Scientist: One asparagine, in a loop of the target Cerebellin-3, meets residues from two strands of our minibinder. I'd like to understand the site around it.

The target sequence is: MLSLFVTLTALSGALAANPEPARGVIGQKKLATAVDCSGPVGFTGVGSSKVHPSGLISYKSTLVDHGVGFSRETGEFTVHCPGIYHIAFAAYGNSDNTRVVLRKRTNSEDWKDVLAAGGPHSSGGSNQILLELNVGDQTGLWLKEGTLAPEPIPSTTFTAFRIAKK

The starting binder is: MKTFTVKSARATLDEFDDNYVIRIVFKYKDDDGEEQEALGTFKYYEETGEIEDDSKGYKYPEELIDAGEEYLKNFEKIKDKLLNQ

This is the structural model for those sequences.
């Protein structure tokens, strides 16, 4: 993974600091990236990588990452394609009070708690929900209490996919 | 040929570095004449005052990029508004 990306990004890495050649060419794939929501949108982030100071969970890898909007490095999903999304998550930890919270933010409202898993007397849990998401909405999974287990088989996941157009 | 106009914008300080991330929701009309929305994400670099699109592998239409850079050309004047939305 890293060596393949380094080879391609070594050529693009010099280009990433370079004058604007790689910003989507409108004539070649008109609107395919910003407004092309005809294809699948879905991801599964697997294995906690970091818990940011705010509690936001990021992920070591993805098993599925179609469309745009998910960053495993931040742990945030940002919606480009509006619709009804199925969201599922799980988190398990080393303590008996591990609690995670799915949050949603819009461009007009700060992060709000939507759904939790785990809590008192629990080392974690899982949950799922359907949400109608609009362009610019964001979701993510926050560790609110406890710790996440560093396991060889990952036990923390964040999944979303669009089941229907709005 | 699409015209992108700003519907809303919000800025946040990037948790991973000290640059601002600005998310702009634009309005535009598609080829069928229907009003649609599109998201553009931009980064403002405090050290240089530069603004770039932050597509992260997502290709933005050039007209969207131009609209966002025009909207943000005086970012320092609108910074507090965008941070407090």
């Amino acid at each position: 993974m890293l060596s393949l990306f380094v080879t391609l990004t070594a050529l693009s890495g010099a280009l990433a600091a370079n004058p604007e050649p790689a910003r989507g060419v409108i004539g070649q794939k008109k609107l395919a990236t910003a407004v092309d929501c005809s294809g699948p949108v879905g991801f599964t982030g697997v294995g906690s990588s970091k818990v940011h100071p705010s509690g936001l969970i990021s992920y070591k890898s993805t098993l599925v990452d179609h469309g745009v909007g998910f960053s495993r490095e931040t742990g945030e999903f940002t919606v480009h394609c509006p619709g009804i999304y199925h969201i599922a998550f799980a988190a398990y930890g080393n303590s008996d009070n591990t609690r995670v919270v799915l949050r949603k933010r819009t461009n007009s409202e700060d992060w709000k708690d939507v759904l939790a898993a785990g809590g008192p007397h629990s080392s974690g849990g899982s949950n799922q929900i359907l949400l109608e998401l609009n362009v610019g909405d964001q979701t993510g999974l926050w560790l609110k209490e406890g710790t996440l287990a560093p396991e060889p088989i990952p036990s923390t996941t964040f999944t979303a996919f669009r089941i229907a157009k709005k | 040929m699409k015209t992108f106009t700003v519907k809303s914008a919000r800025a946040t300080l990037d948790e991973f570095d000290d640059n601002y991330v600005i998310r702009i929701v634009f309005k535009y009309k598609d080829d069928d004449g229907e009003e649609q929305e599109a998201l553009g994400t931009f980064k403002y670099y405090e050290e240089t005052g530069e603004i770039e699109d932050d597509s992260k592998g997502y290709k933005y239409p050039e007209e969207l990029i131009d609209a966002g850079e025009e909207y943000l050309k005086n970012f320092e004047k609108i910074k507090d508004k965008l941070l407090n939305q």

Colleague: All the structures are computed, and every effect on binding is a judgment drawn from a model's rating of the interface, with nothing measured. That asparagine is Asn107, and it meets the binder's Ser8, Arg10, Arg23 and Val25. On the binder's third strand, Glu37 and Leu39 cover target Val135, Gly136 and His80. The binder loop carrying Tyr58, Lys59 and Tyr60 lies along target Ala34, while binder Glu15 and Phe16 reach target His52.

Scientist: What happens with glutamine 36 to lysine?

Colleague: It comes out about level with the start in the prediction. Neither side chain at this third-strand position keeps a contact with the target. The binder shifts and its Tyr58 loses some packing, at no evident cost. The start remains our reference, the best design so far.

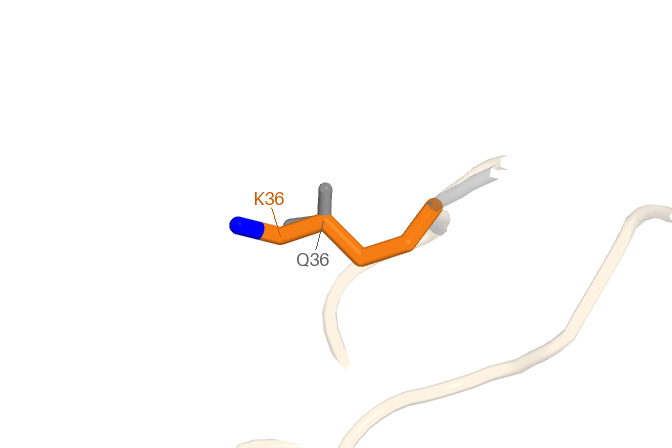
Glutamine 36 to lysine, with the old side chain gray and the new one orange; target residues, blue in close-ups, are too distant to appear. The close-ups each come from a single predicted structure, whose polar contacts are dashed; a bond that most other predictions lack is treated as absent in the text.

Scientist: And leucine 39 to tyrosine, with glutamate 62 to valine?

Colleague: That pair comes out behind. On the third strand, Tyr39 keeps leucine's contacts with target His80 and Gly136 and adds Thr78, while Val62 in the helix loses a faint contact with target Arg23. The binder moves, and its Phe16 leaves target His52 and Thr74. Losses elsewhere may outweigh the local gain.

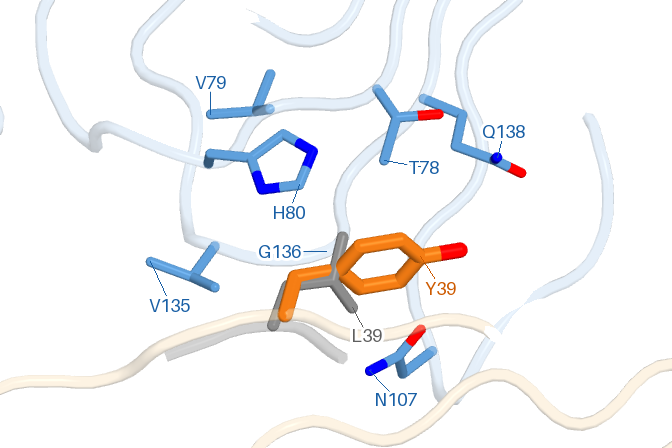
Leucine 39 to tyrosine, among target residues including Thr78, His80 and Gly136.

Scientist: What about serine 8 to glutamine and alanine 38 to isoleucine?

Colleague: The prediction puts them far behind. Ser8, on the first strand, hydrogen bonds to target Asn107, whereas the longer glutamine only rests against it. Ile38 on the third strand presses more firmly on target Val35, but binder Arg23 and Lys59 lose backbone hydrogen bonds with target Asn107 and Ala34. Trading those bonds for packing looks costly, though either substitution could be responsible.

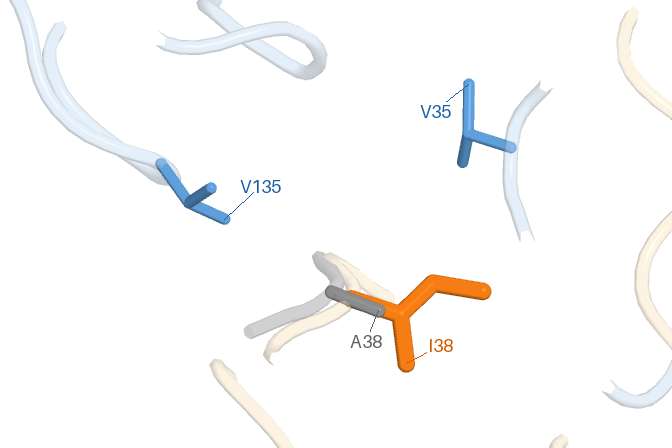
Alanine 38 to isoleucine, beside target Val35 and Val135.

Scientist: How do lysine 56 to glutamate and leucine 64 to glutamate fare?

Colleague: They come out ahead, and both enter the reference. Loop position 56 has no lasting target contact before or after, and helix position 64 just grazes target Val35 instead of Ala34. As the binder resettles, its Arg10 and Tyr58 gain hydrogen bonds to the backbone of target Thr106 and Gly69, and its Tyr60 meets His80. The benefit seems indirect and can't be assigned to either glutamate.

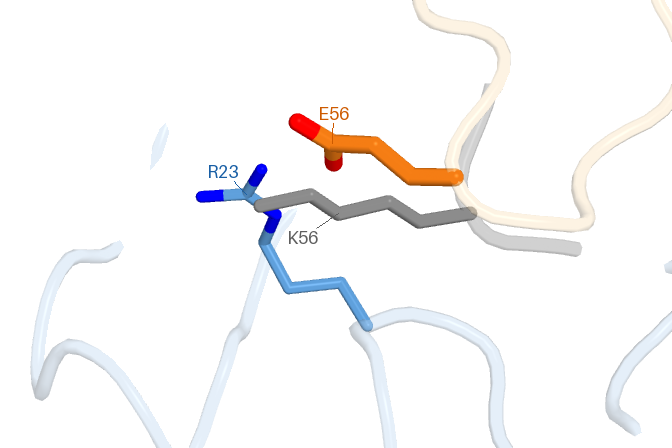
Lysine 56 to glutamate, with the target's Arg23.

Scientist: From there, serine 55 to proline and lysine 59 to tyrosine?

Colleague: This round falls behind in the prediction. Both positions lie in a binder loop, where 55 holds no target contact either way. Lys59 pairs its backbone with target Ala32 and Ala34; in this model Tyr59 loses that pairing and lies against target Phe5. Binder Arg10 also loses contact with target Thr106 and Asn107. The lost hydrogen bonds may explain the result.

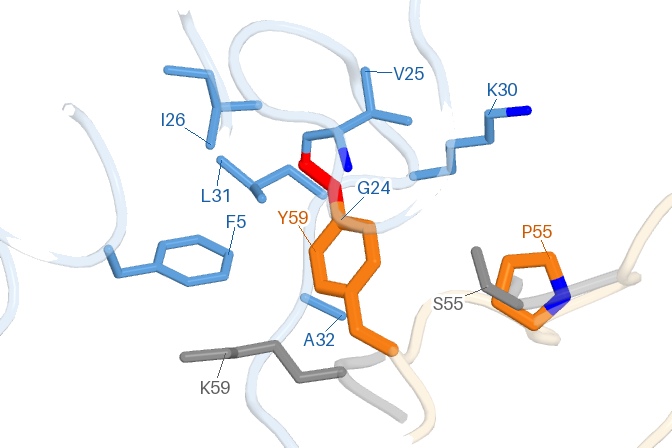
Lysine 59 to tyrosine and serine 55 to proline, with target residues including Phe5, Leu31 and Ala32.

Scientist: What of glutamate 37 to leucine with tyrosine 60 to isoleucine?

Colleague: They come out far behind. Leu37 sits on target Val135 just as glutamate does, but Ile60 loses the tyrosine's contacts with target Ala34 and His80. Binder Tyr58 also loses its bond to target Gly69. A short, branched side chain probably can't match the ring's reach, although the pair doesn't isolate that.

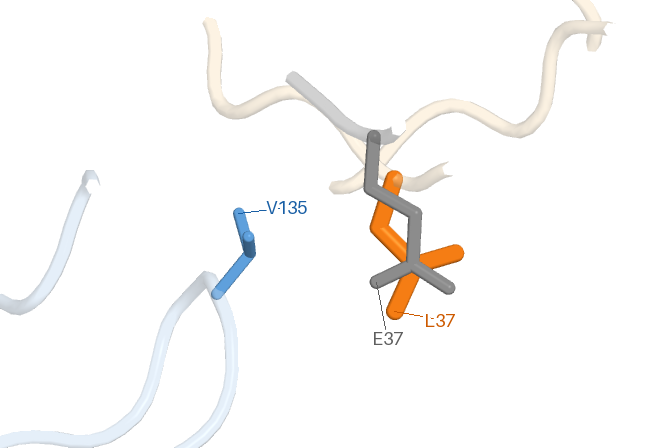
Glutamate 37 to leucine, next to target Val135.

Scientist: And arginine 10 to lysine, plus lysine 59 to phenylalanine?

Colleague: Far behind the reference in the prediction. Arg10, on the first strand, forms a salt bridge with target Asp110 and hydrogen bonds to the backbone of Thr106 and Glu109. Lysine keeps only the packing on Asn107, plausibly because one amine can't replace arginine's broad fan of donors. Meanwhile, binder Phe59 loses the backbone pairing and merely brushes target Leu31, Thr33 and Ala34, so two regions suffer together.

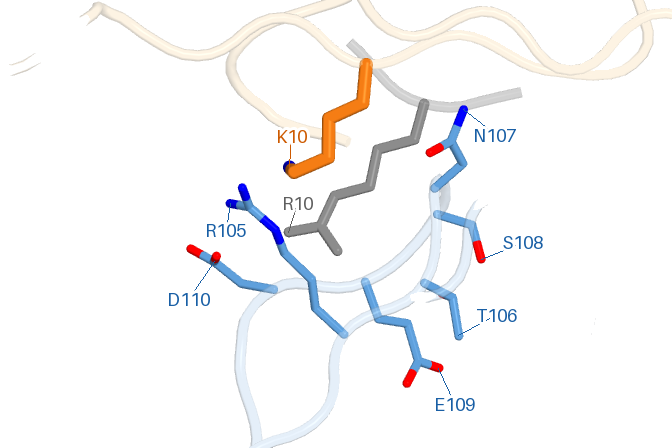
Arginine 10 to lysine, along the target stretch from Arg105 to Asp110.

Scientist: How about phenylalanine 16 to isoleucine and lysine 59 to glutamate?

Colleague: That design comes out behind. In its loop, Phe16 rests on target His52 and Thr74, and isoleucine holds neither. Glu59 retains the backbone pairing despite the reversed charge and adds packing on target Leu31, so suspicion falls more on position 16.

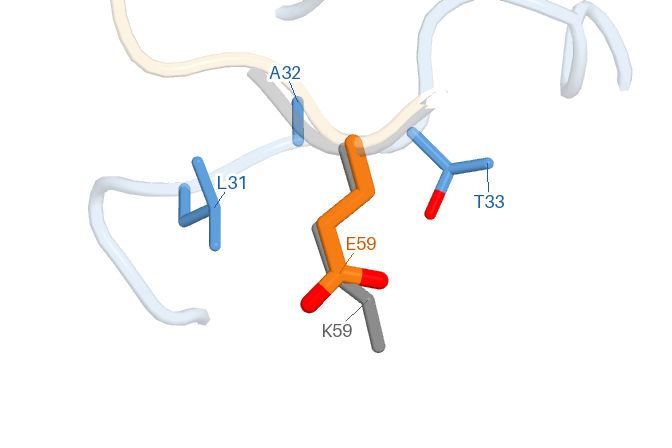
Lysine 59 to glutamate, with target Leu31, Ala32 and Thr33.

Scientist: And phenylalanine 16 to glutamate alone?

Colleague: It also lands behind in the prediction. The contacts with target His52 and Thr74 disappear while the binder stays in place. Both replacements suggest that an aromatic ring suits this patch in the current reference.

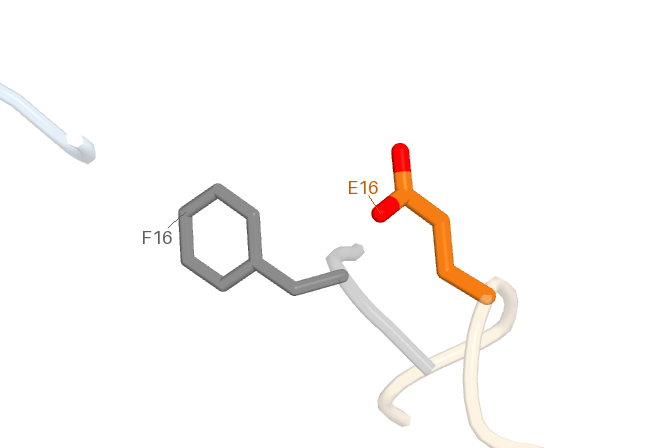
Phenylalanine 16 to glutamate, with no target residue near enough to draw.

Scientist: What does aspartate 54 to serine do?

Colleague: It comes out behind. Neither residue has a stable target contact, yet the binder shifts and its Lys59 loses the backbone bonds to target Ala32 and Ala34. Aspartate may help position the loop that they share.

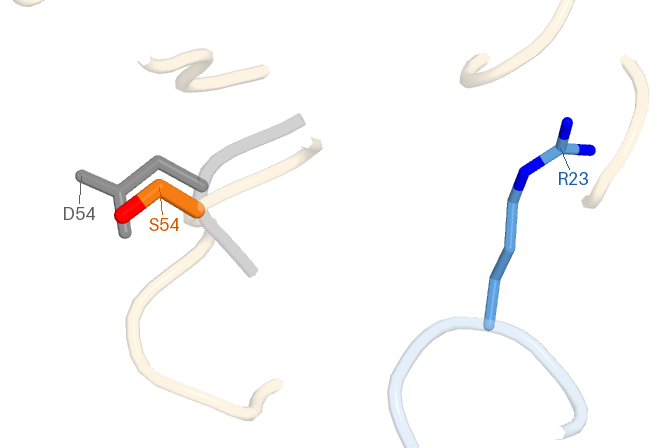
Aspartate 54 to serine, with the target's Arg23.

Scientist: And alanine 38 to valine?

Colleague: The prediction places it behind. Alanine lightly touches target Val35 and Val135, and valine only the latter. Binder Arg10, Tyr58 and Lys59 lose bonds to the backbone of target Thr106, Gly69 and Ala32. Taken with the earlier isoleucine, this suggests that branched bulk here disturbs how the binder sits.

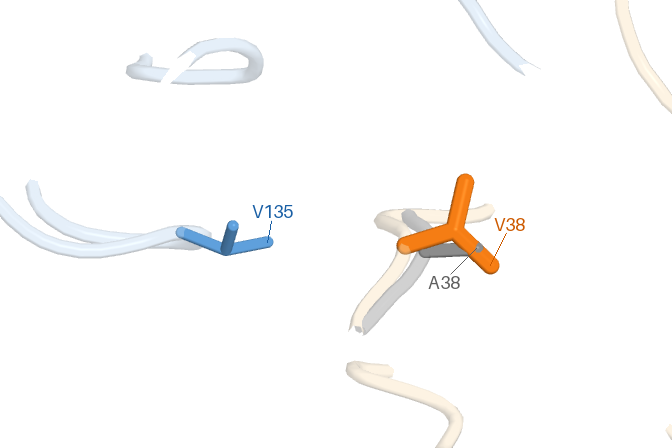
Alanine 38 to valine, beside target Val135.

Scientist: What about glutamate 15 to aspartate with lysine 59 to tyrosine?

Colleague: Together they come out far behind. Glu15 hydrogen bonds from its loop to target Ser54, and the shorter aspartate apparently can't reach. Tyr59 lies along target Ala32 through Ala34, with its backbone now bonded to Thr33. Binder Arg10 and Tyr58 again lose their bonds to target Thr106 and Gly69, so the cost may be spread across the site.

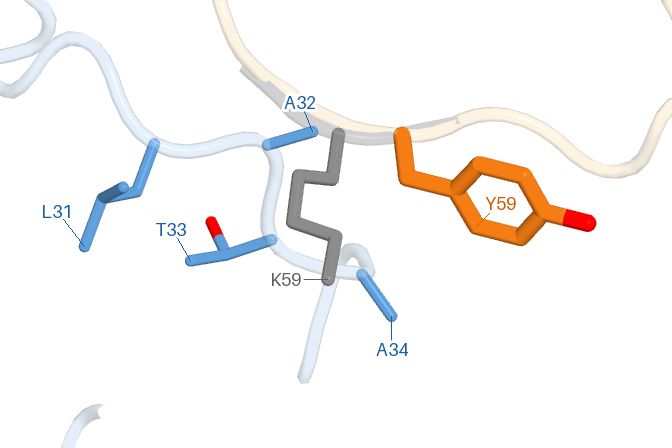
Lysine 59 to tyrosine, with target Leu31 through Ala34.

Scientist: And threonine 12 to aspartate with lysine 59 to tyrosine?

Colleague: This pair comes out ahead in the prediction, and both join the reference. On the first strand, Thr12 only skims target Arg105, whereas Asp12 forms a salt bridge with it. An acid plausibly helps where the binder's own arginines approach that positive charge. Tyr59 again bonds to the backbone of target Thr33, and binder Ala9 and Arg10 gain hydrogen bonds with target Asn107, although binder Phe16 and Leu39 lose some packing.

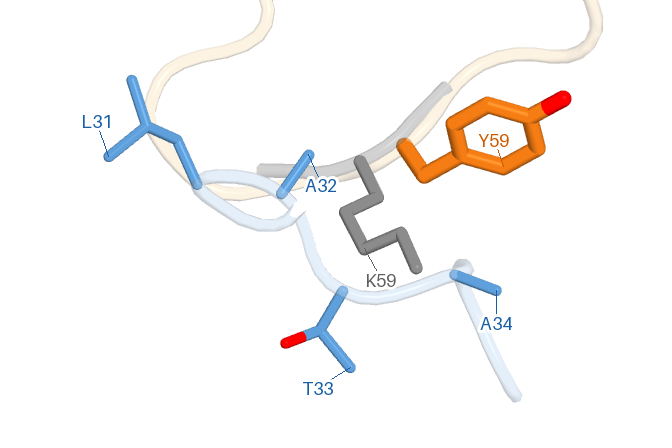
Lysine 59 to tyrosine, alongside target Leu31, Ala32, Thr33 and Ala34.

Scientist: How do leucine 39 to tryptophan and tyrosine 60 to threonine do?

Colleague: They fall far behind. In the reference, both residues lean on target His80, and Tyr60 also on target Val35. The variant's placement is too uncertain to read new contacts from. Enlarging one side chain while shrinking the other might spoil the fit around His80, but that is conjecture.

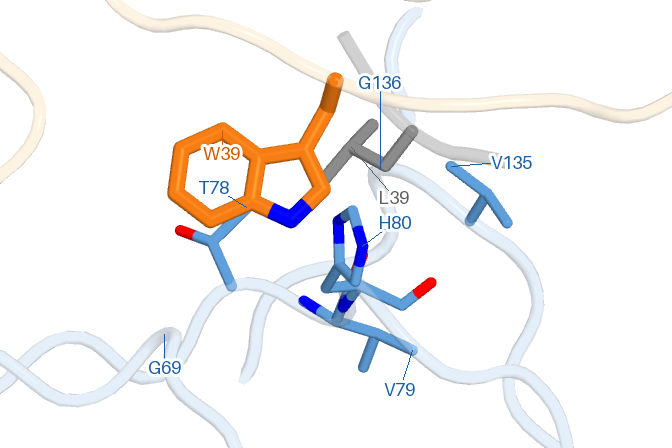
Leucine 39 to tryptophan, with target residues including Thr78, His80 and Val135.

Scientist: And serine 55 to proline by itself?

Colleague: It comes out ahead in the prediction and is kept. Position 55 still holds no target contact, but binder Leu39 regains target Gly136 and binder Tyr58 settles on His80, while Tyr59 loses its packing on Ala32. Proline restricts the backbone and may steady this loop, though its earlier round suggests that the benefit depends on context.

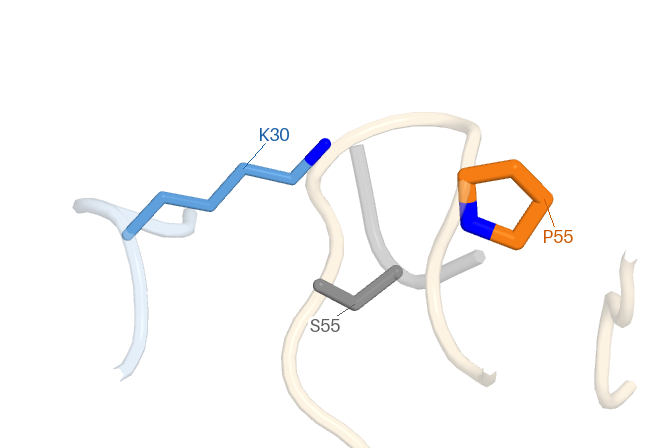
Serine 55 to proline, with target Lys30.

Scientist: Which design is best overall?

Colleague: That one, which comes out far ahead of the start, with a confidently predicted interface. It carries Asp12, Pro55, Glu56, Tyr59 and Glu64. Only Asp12 separates it from the proline and tyrosine variant that falls behind, so the aspartate earns credit in that setting.

Its sequence is: MKTFTVKSARADLDEFDDNYVIRIVFKYKDDDGEEQEALGTFKYYEETGEIEDDPEGYYYPEEEIDAGEEYLKNFEKIKDKLLNQ

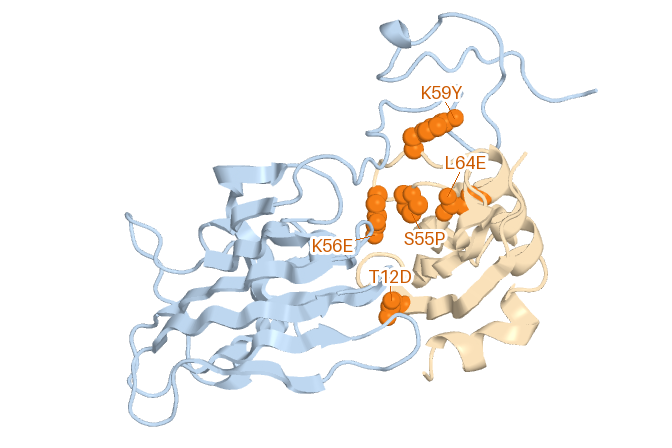
The final complex, with the target pale blue, the binder pale orange and the substituted side chains as orange spheres.

Scientist: So what does this target want from a binder?

Colleague: The predictions favor a polar first strand facing target Arg105 through Glu109: serine at 8 for Asn107, arginine at 10 for the loop backbone, and aspartate at 12 for Arg105. Binder Arg23 and Val25 also meet Asn107, but are untested. Around target His80, they favor leucine at 39 and tyrosine at 60, alongside the unvaried Tyr58. Position 59 works mainly through its backbone, in a loop that does best with Asp54 and Pro55. Glutamate at 15 reaches target Lys50 and His52, and phenylalanine at 16 looks worth keeping, though it has no steady contact in the final model.

They argue against branched bulk at 38 and, on the weaker evidence of paired substitutions, against large rings at 39, lysine at 10, and shorter side chains at 15 or 60.